The target is a bacterial MIP18 family-like domain-containing protein.

Target sequence: MYRVIDPELFVNIVDLGLIYDIEFIEDDIKVTMTLSTPHCPMGEAITGGVKNALGIEFPEKDTTIDLTFDPPWSFEMLTPEGREQLGV

Starting binder: HRRALLDEHRRLFRDQFGPEDSEVNRSFEEAARHLAAADAAGDAREIEAHLGDLIIIYAVGHQRYAERNPPEARAALEDFRRRFLRILRRIRQ

Co-folded model of the target and the binder:
């Protein structure tokens, strides 16, 4: 997960609160995640990065992204680490 | 007030990412337009959501810059991060 955004360089997607759930279903991985808005301009970079990172770690499994906006993302989704790094 | 801060972010991104990261710069401009519209409408929820867009775009741009450049460039990335976060916090206030 953190391979999408290097934690040594910036806040990772977990600390940004973008991952709602990860489910391992036999031969598949289902990632339920969100973005800051439905039209986030770099959204595909984030979702593609998640698929790529999991494909490297679990090459025998097929990763599916379930992008959702319910609940809508807000600054309340940040982890304590994410809040500290962003100063919010 | 927020328009001036957004203009500062735009300059910061252009100076840091240049033409090689045109996707990042275009994405930032799009998100900045949406944020400016939310600010003009006084829509606090949209303002917060589009600040999140700026954070995501910044994170992608930061990662791509680090991958493209040698480790010596990390001092420039740290300075960029501090400036970005300072402006972000001021916009949120």
């Amino acid at each position: 997960m953190y391979r999408v955004i290097d934690p040594e360089l910036f806040v990772n997607i977990v600390d940004l609160g973008l991952i709602y759930d990860i489910e391992f279903i036999e031969d598949d991985i289902k990632v339920t995640m969100t973005l800051s808005t439905p039209h986030c301009p770099m959204g595909e970079a984030i979702t593609g990065g998640v698929k790529n990172a999991l494909g490297i770690e679990f090459p025998e499994k097929d990763t599916t992204i379930d992008l959702t906006f319910d609940p809508p993302w807000s600054f309340e989704m940040l982890t304590p680490e994410g809040r500290e790094q962003l100063g919010v | 007030h927020r328009r001036a801060l957004l203009d500062e972010h735009r300059r910061l991104f252009r100076d840091q990412f240049g033409p090689e990261d045109s996707e990042v710069n275009r994405s930032f401009e799009e998100a900045a337009r949406h944020l400016a519209a939310a600010d003009a409408a006084g829509d606090a929820r949209e303002i917060e959501a589009h600040l999140g867009d700026l954070i995501i775009i910044y994170a992608v741009g930061h990662q791509r810059y680090a991958e493209r450049n040698p480790p010596e460039a990390r001092a420039a990335l740290e300075d960029f991060r501090r400036r970005f976060l300072r402006i972000l916090r001021r916009i949120r206030q």

All structures and outcomes here are model predictions, untested by experiment.

## Design 1: A49G/I55L

Both replacements fall in binder helix 3, where A49 grazes target S36 and T37, and I55 rests against target F10, F75 and L86. With A49G/I55L, predicted binding comes out about equal to the reference, the best design so far and currently the starting binder. L55 keeps target L86 and trades the phenylalanines for L16, apparently an even hydrophobic exchange. Replacements carry forward only when a design beats the reference, so these are dropped.

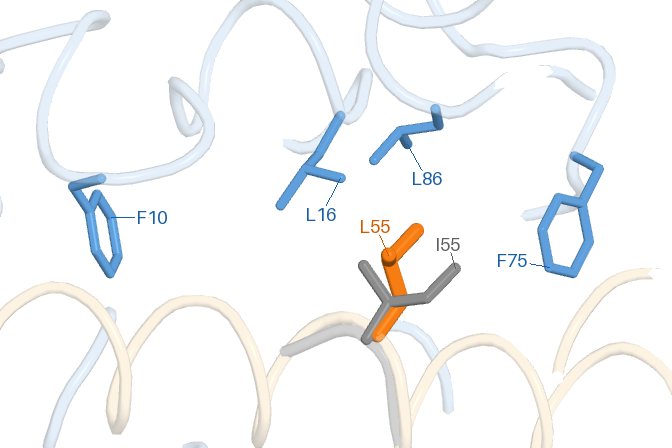
I55L beside target F10, L16, F75 and L86, with the old side chain gray, the new one orange and target residues blue. Each close-up shows one of several predicted models, with close polar atoms joined by dashes; the description keeps to bonds found in a majority of the models.

## Design 2: A59G/R81H

Binder A59 lies against target I5 and F10, while R81, in helix 4, skims target L9 and Q85. Carrying A59G/R81H, the binder forms a predicted interaction that roughly matches the reference's. G59 nearly loses contact, but H81 reaches target F10, perhaps compensating.

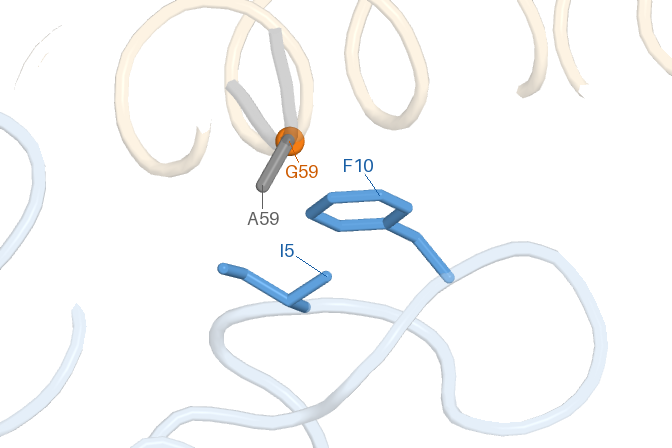
A59G with target I5 and F10.

## Design 3: E30R/D53L

Binder E30, in helix 2, touches target P41. Binder D53 hydrogen-bonds to target S36 and T37 and nestles against C40 and P41. The model suggests that E30R/D53L leaves affinity lower than before. No reliable bound structure emerges. Leucine cannot make aspartate's side-chain hydrogen bonds, a plausible cause, though R30 may contribute.

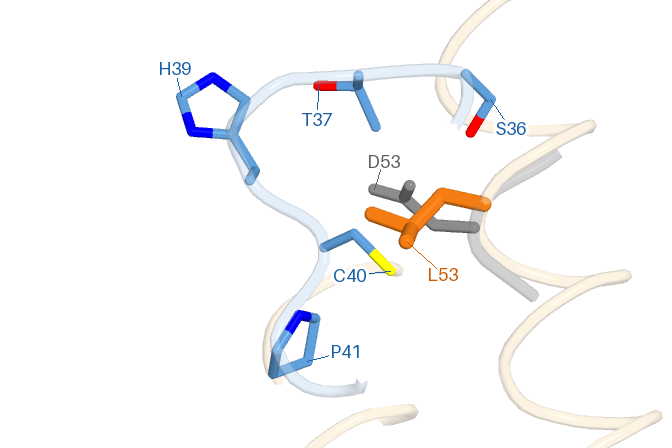
D53L with target S36, T37, C40 and P41.

## Design 4: L85I/R92I

In helix 4, binder L85 meets target L86, and R92 lies along target F75 and V88. With L85I/R92I, the binder appears in the model to bind about as tightly. I85 leaves target L86, while binder F84 picks up target F10. I92 keeps both partners, suggesting that this contact needs carbon surface more than charge.

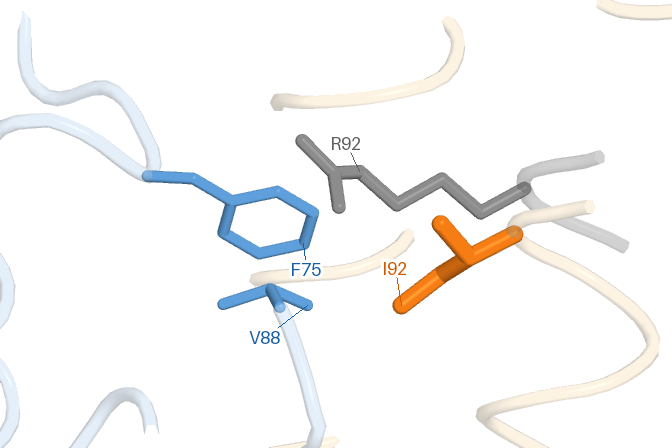
R92I with target F75 and V88.

## Design 5: H62R/R86A

Binder H62, in helix 3, touches target L9 and hydrogen-bonds to its backbone; binder R86 has no lasting contact. Predicted engagement by the H62R/R86A variant persists essentially unchanged. R62 gives up L9 for a salt bridge with target E8, possibly one polar contact simply standing in for another.

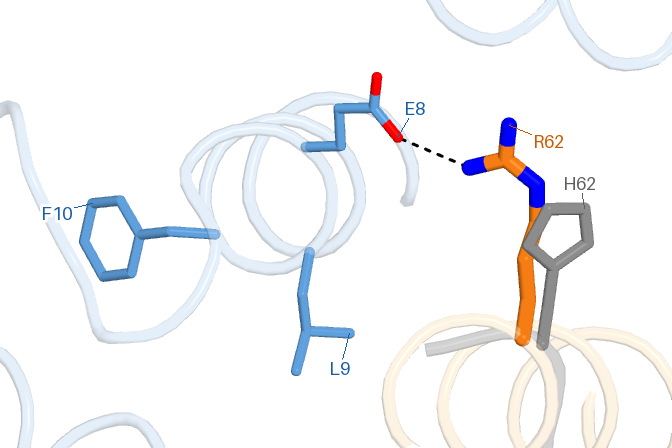
H62R with target E8, L9 and F10.

## Design 6: E48F/I56R

Binder E48 leans on target F75, and I56 sits among target L18, C40 and I46. With E48F/I56R, predicted binding comes out far weaker than for the reference. The model cannot place the binder with confidence. Putting a long, charged arginine into a hydrophobic pocket is the likelier problem, although F48 is not tested separately.

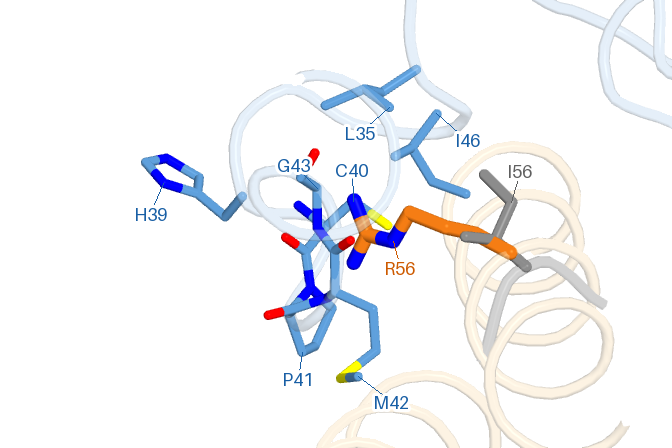
I56R laid onto the reference's pose, with target L35, C40, M42 and I46.

## Design 7: Y58L/R89E

Binder Y58 contacts target F10, while R89 hydrogen-bonds to the backbone of target L86 and touches G87. Carrying Y58L/R89E, the binder forms a predicted interaction far weaker than the reference's. Its position becomes uncertain. Glutamate cannot donate a hydrogen bond to a backbone carbonyl, and leucine offers no aromatic ring; either loss could matter.

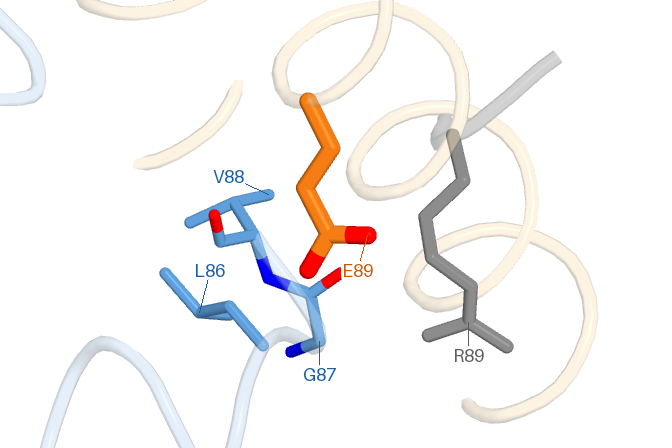
R89E laid onto the reference's pose, with target L86, G87 and V88.

## Design 8: S27A/H50G

Binder S27, in helix 2, sits against target P41 and M42, and H50 against target T37. The model suggests that S27A/H50G lowers affinity. There is no dependable complex to inspect, but glycine removes a side chain and may loosen helix 3 just ahead of D53.

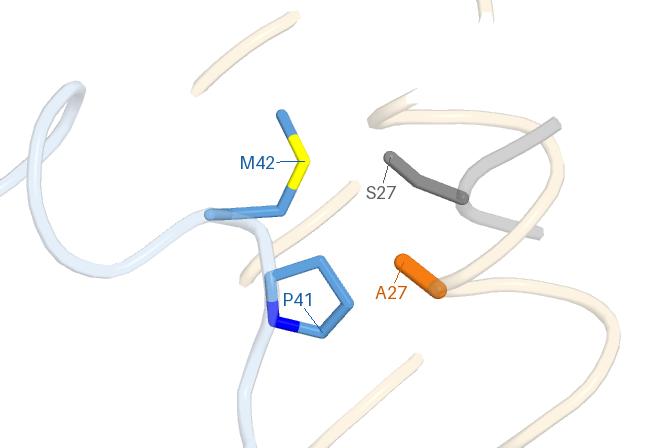
S27A with target P41 and M42.

## Design 9: H62R/Q63S

Binder H62 bonds to the backbone of target L9, while its neighbor Q63 only brushes target V4, I5, D6 and L9. With H62R/Q63S, the modelled binder appears to bind more tightly, and this becomes the reference. R62 again pairs with target E8, and S63 hydrogen-bonds to target D6. Since H62R brings no gain alongside R86A, the short serine probably makes the difference, alone or with R62.

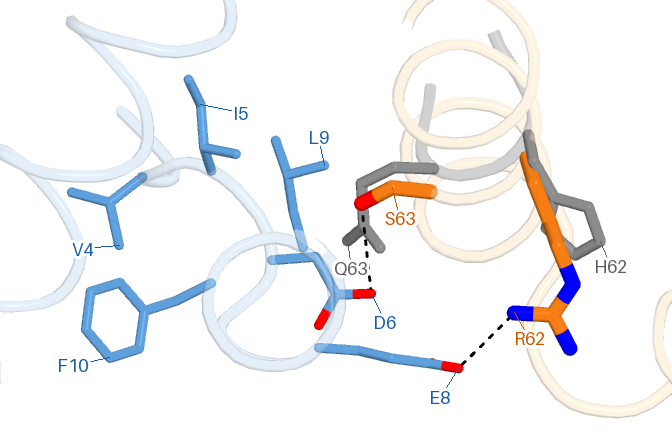
Q63S and H62R with target D6, E8 and L9.

## Design 10: S27Y/E48K

In the new reference, binder S27 touches target M42, and E48 both rests on target F75 and hydrogen-bonds to its backbone. Predicted engagement by the S27Y/E48K variant wanes sharply. No trustworthy binding mode remains. Tyrosine may crowd M42, and lysine cannot accept a hydrogen bond as glutamate does.

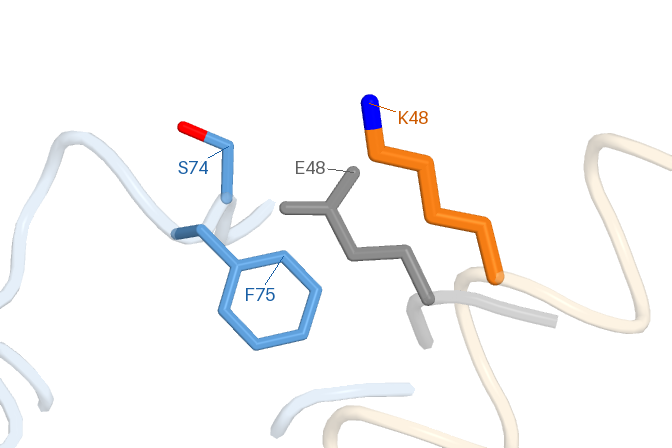
E48K with target S74 and F75.

## Design 11: S27N/I56M

Binder S27 borders target M42, and I56 occupies the pocket of target L18, C40 and I46. With S27N/I56M, predicted binding comes out weaker than for the reference. M56 additionally reaches target L16, S36 and W73, yet binder V24 and E30 lose contact and E48 loses its hydrogen bond. The larger side chains may nudge the helices out of place.

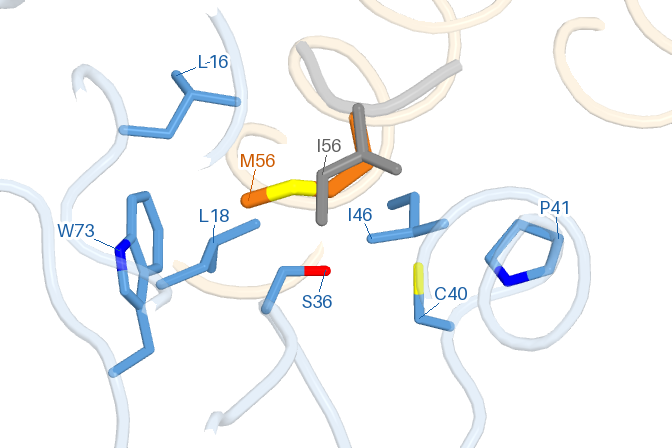
I56M with target L16, L18, C40, I46 and W73.

## Design 12: V24Y/I57S

Binder V24 touches target M42, and I57 covers target P41 and M42. Carrying V24Y/I57S, the binder forms a predicted interaction much weaker than the reference's. The model settles on no convincing arrangement. Serine probably leaves this hydrophobic loop poorly covered, while tyrosine may be too large for valine's place.

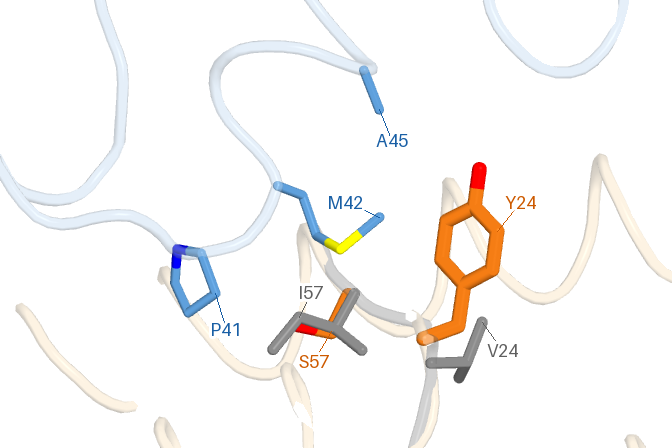
I57S and V24Y with target P41, M42 and A45.

## Design 13: D53R/R92V

Binder D53 hydrogen-bonds to target S36 and T37, and R92 contacts target F75 and V88. The model suggests that D53R/R92V leaves affinity far lower than before. The bound geometry is unreliable. Position 92 tolerates isoleucine in design 4, so suspicion falls on R53, which is longer than aspartate and oppositely charged.

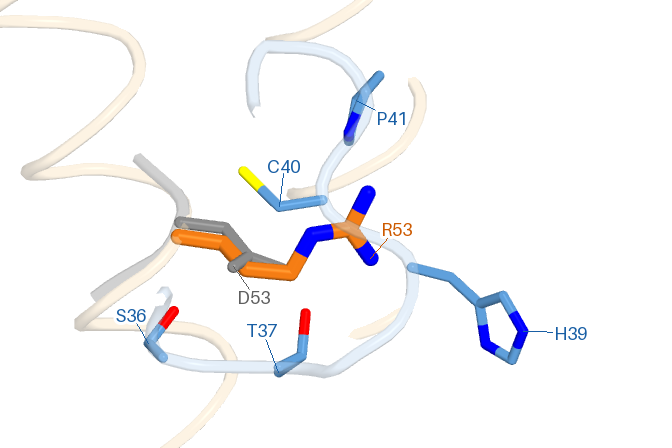
D53R with target S36, T37, C40 and P41.

## Design 14: V60E/E67D

In helix 3, binder V60 fits against target M42, A45 and I46, while E67 grazes target R3 and D6. With V60E/E67D, the modelled binder appears to bind less tightly. E60 loses target I46, and D67 makes no stable contact. A carboxylate probably suits the nonpolar patch around position 60 poorly.

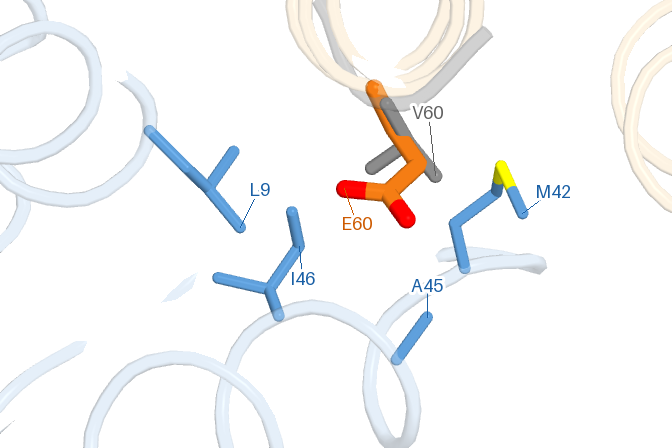
V60E with target M42, A45 and I46.

## Design 15: E48A/L85A

Binder E48 holds target F75 through packing and a backbone hydrogen bond, and binder L85 touches target L86. Predicted engagement by the E48A/L85A variant wanes. A48 hardly reaches F75, though A85 still meets L86. Both alanines offer less surface, and new contacts from binder Y58 and R81 apparently fail to compensate.

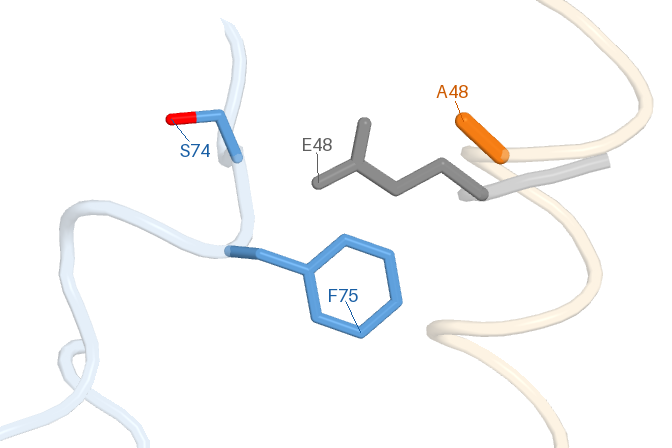
E48A with target S74 and F75.

## Design 16: H34R/L85F

Binder H34, in helix 2, just reaches target H39, and binder L85 rests on target L86. With H34R/L85F, predicted binding comes out stronger, making this the reference. R34 hydrogen-bonds to the backbone of target H39, and F85 keeps L86. Binder D53 and R81 also gain hydrogen bonds to the backbones of target T37 and Q85. Arginine's reach and phenylalanine's broad face could both help.

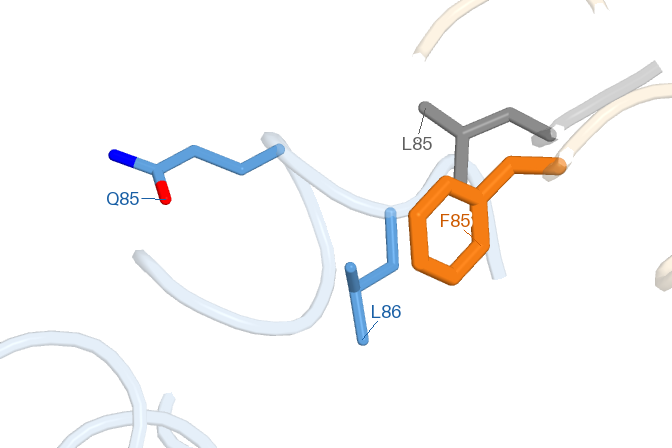
L85F with target Q85 and L86.

## Design 17: S27Q/D53G

Binder S27 touches target M42, while D53 bonds to target S36 and T37 and lies against C40. Carrying S27Q/D53G, the binder forms a predicted interaction far weaker than the reference's. Q27 adds target P41, but G53 retains only the backbone hydrogen bond to S36, and binder R34 lets go of target H39. Losing aspartate's network is the likely cause.

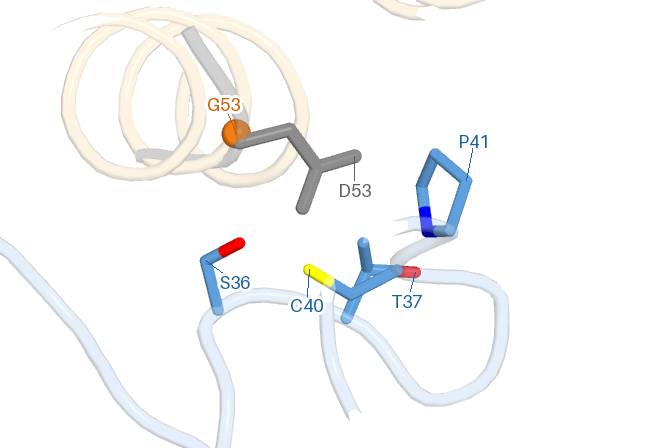
D53G with target S36, T37, C40 and P41.

## Design 18: H50Y/S63K

Binder H50 now only skims target T37, while S63 hydrogen-bonds to target D6 and touches L9. The model suggests that H50Y/S63K leaves affinity much lower than before. Y50 settles against T37, but K63 loses the D6 bond and binder R62 loses its salt bridge with target E8. Despite its complementary charge, lysine may be too long here.

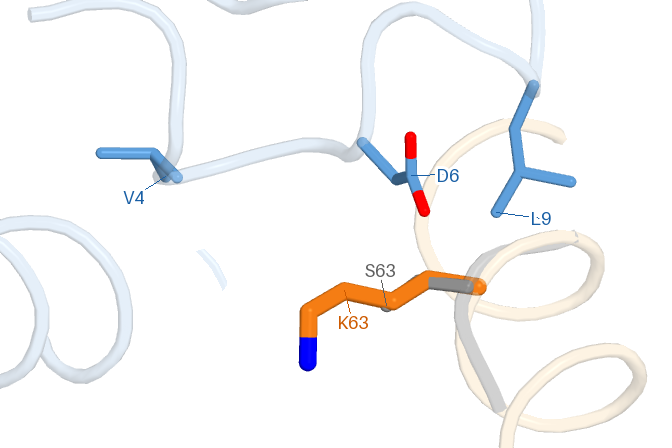
S63K with target V4, D6 and L9.

## Design 19: A59I/E67R

Binder A59 now sits against target N12, and E67 lightly touches target D6. With A59I/E67R, the modelled binder appears to bind more tightly, and both replacements are kept. The contacts are unchanged and do not explain the gain. Isoleucine might fill the space better, and arginine might favor the nearby acidic D6.

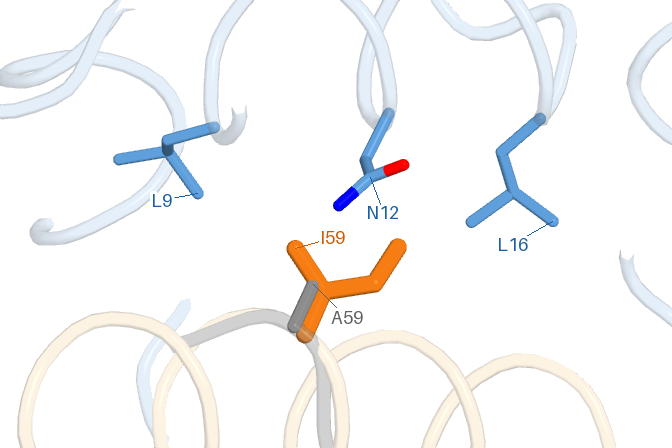
A59I with target L9, N12 and L16.

## What this target wants

Design 19 is the best overall, carrying H34R/A59I/H62R/Q63S/E67R/L85F. It is predicted to bind far better than the starting binder, with a confidently modelled interface.

Final binder: HRRALLDEHRRLFRDQFGPEDSEVNRSFEEAARRLAAADAAGDAREIEAHLGDLIIIYIVGRSRYARRNPPEARAALEDFRRRFFRILRRIRQ

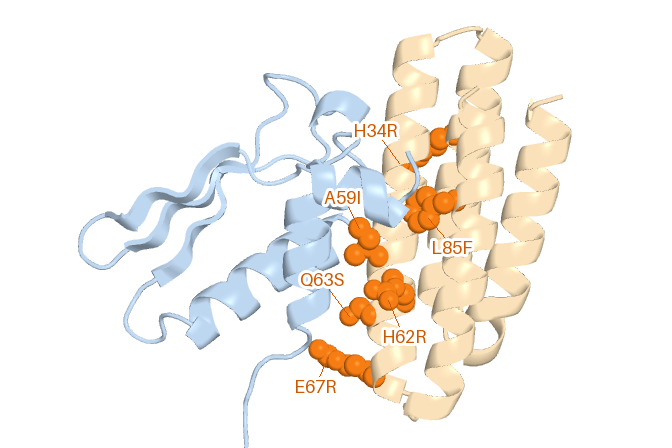
The final complex, with the target pale blue, the binder pale orange and side chains that differ from the start as orange spheres.

Because the replacements come in pairs, preferences at single positions are inferences. The predictions favor a binder whose helix 3 carries the interface: D53 bonding to target S36 and T37, E48 beside target F75, and branched hydrophobic residues at 55, 56, 57 and 60 covering target L16, L18, P41, M42 and I46.

Around that core, they favor binder R62 and a short, polar S63 facing target E8 and D6, with I59 and R67 nearby. Binder R34 and R89 supply hydrogen bonds to the target backbone, and F85 covers target L86. Binder positions 49 and 92 seem more forgiving.

The predictions disfavor replacing binder D53, E48 or S27, putting charge at 56 or 60, shrinking I57 to a polar residue, lengthening S63, and combining the loss of Y58 with a charge reversal at 89.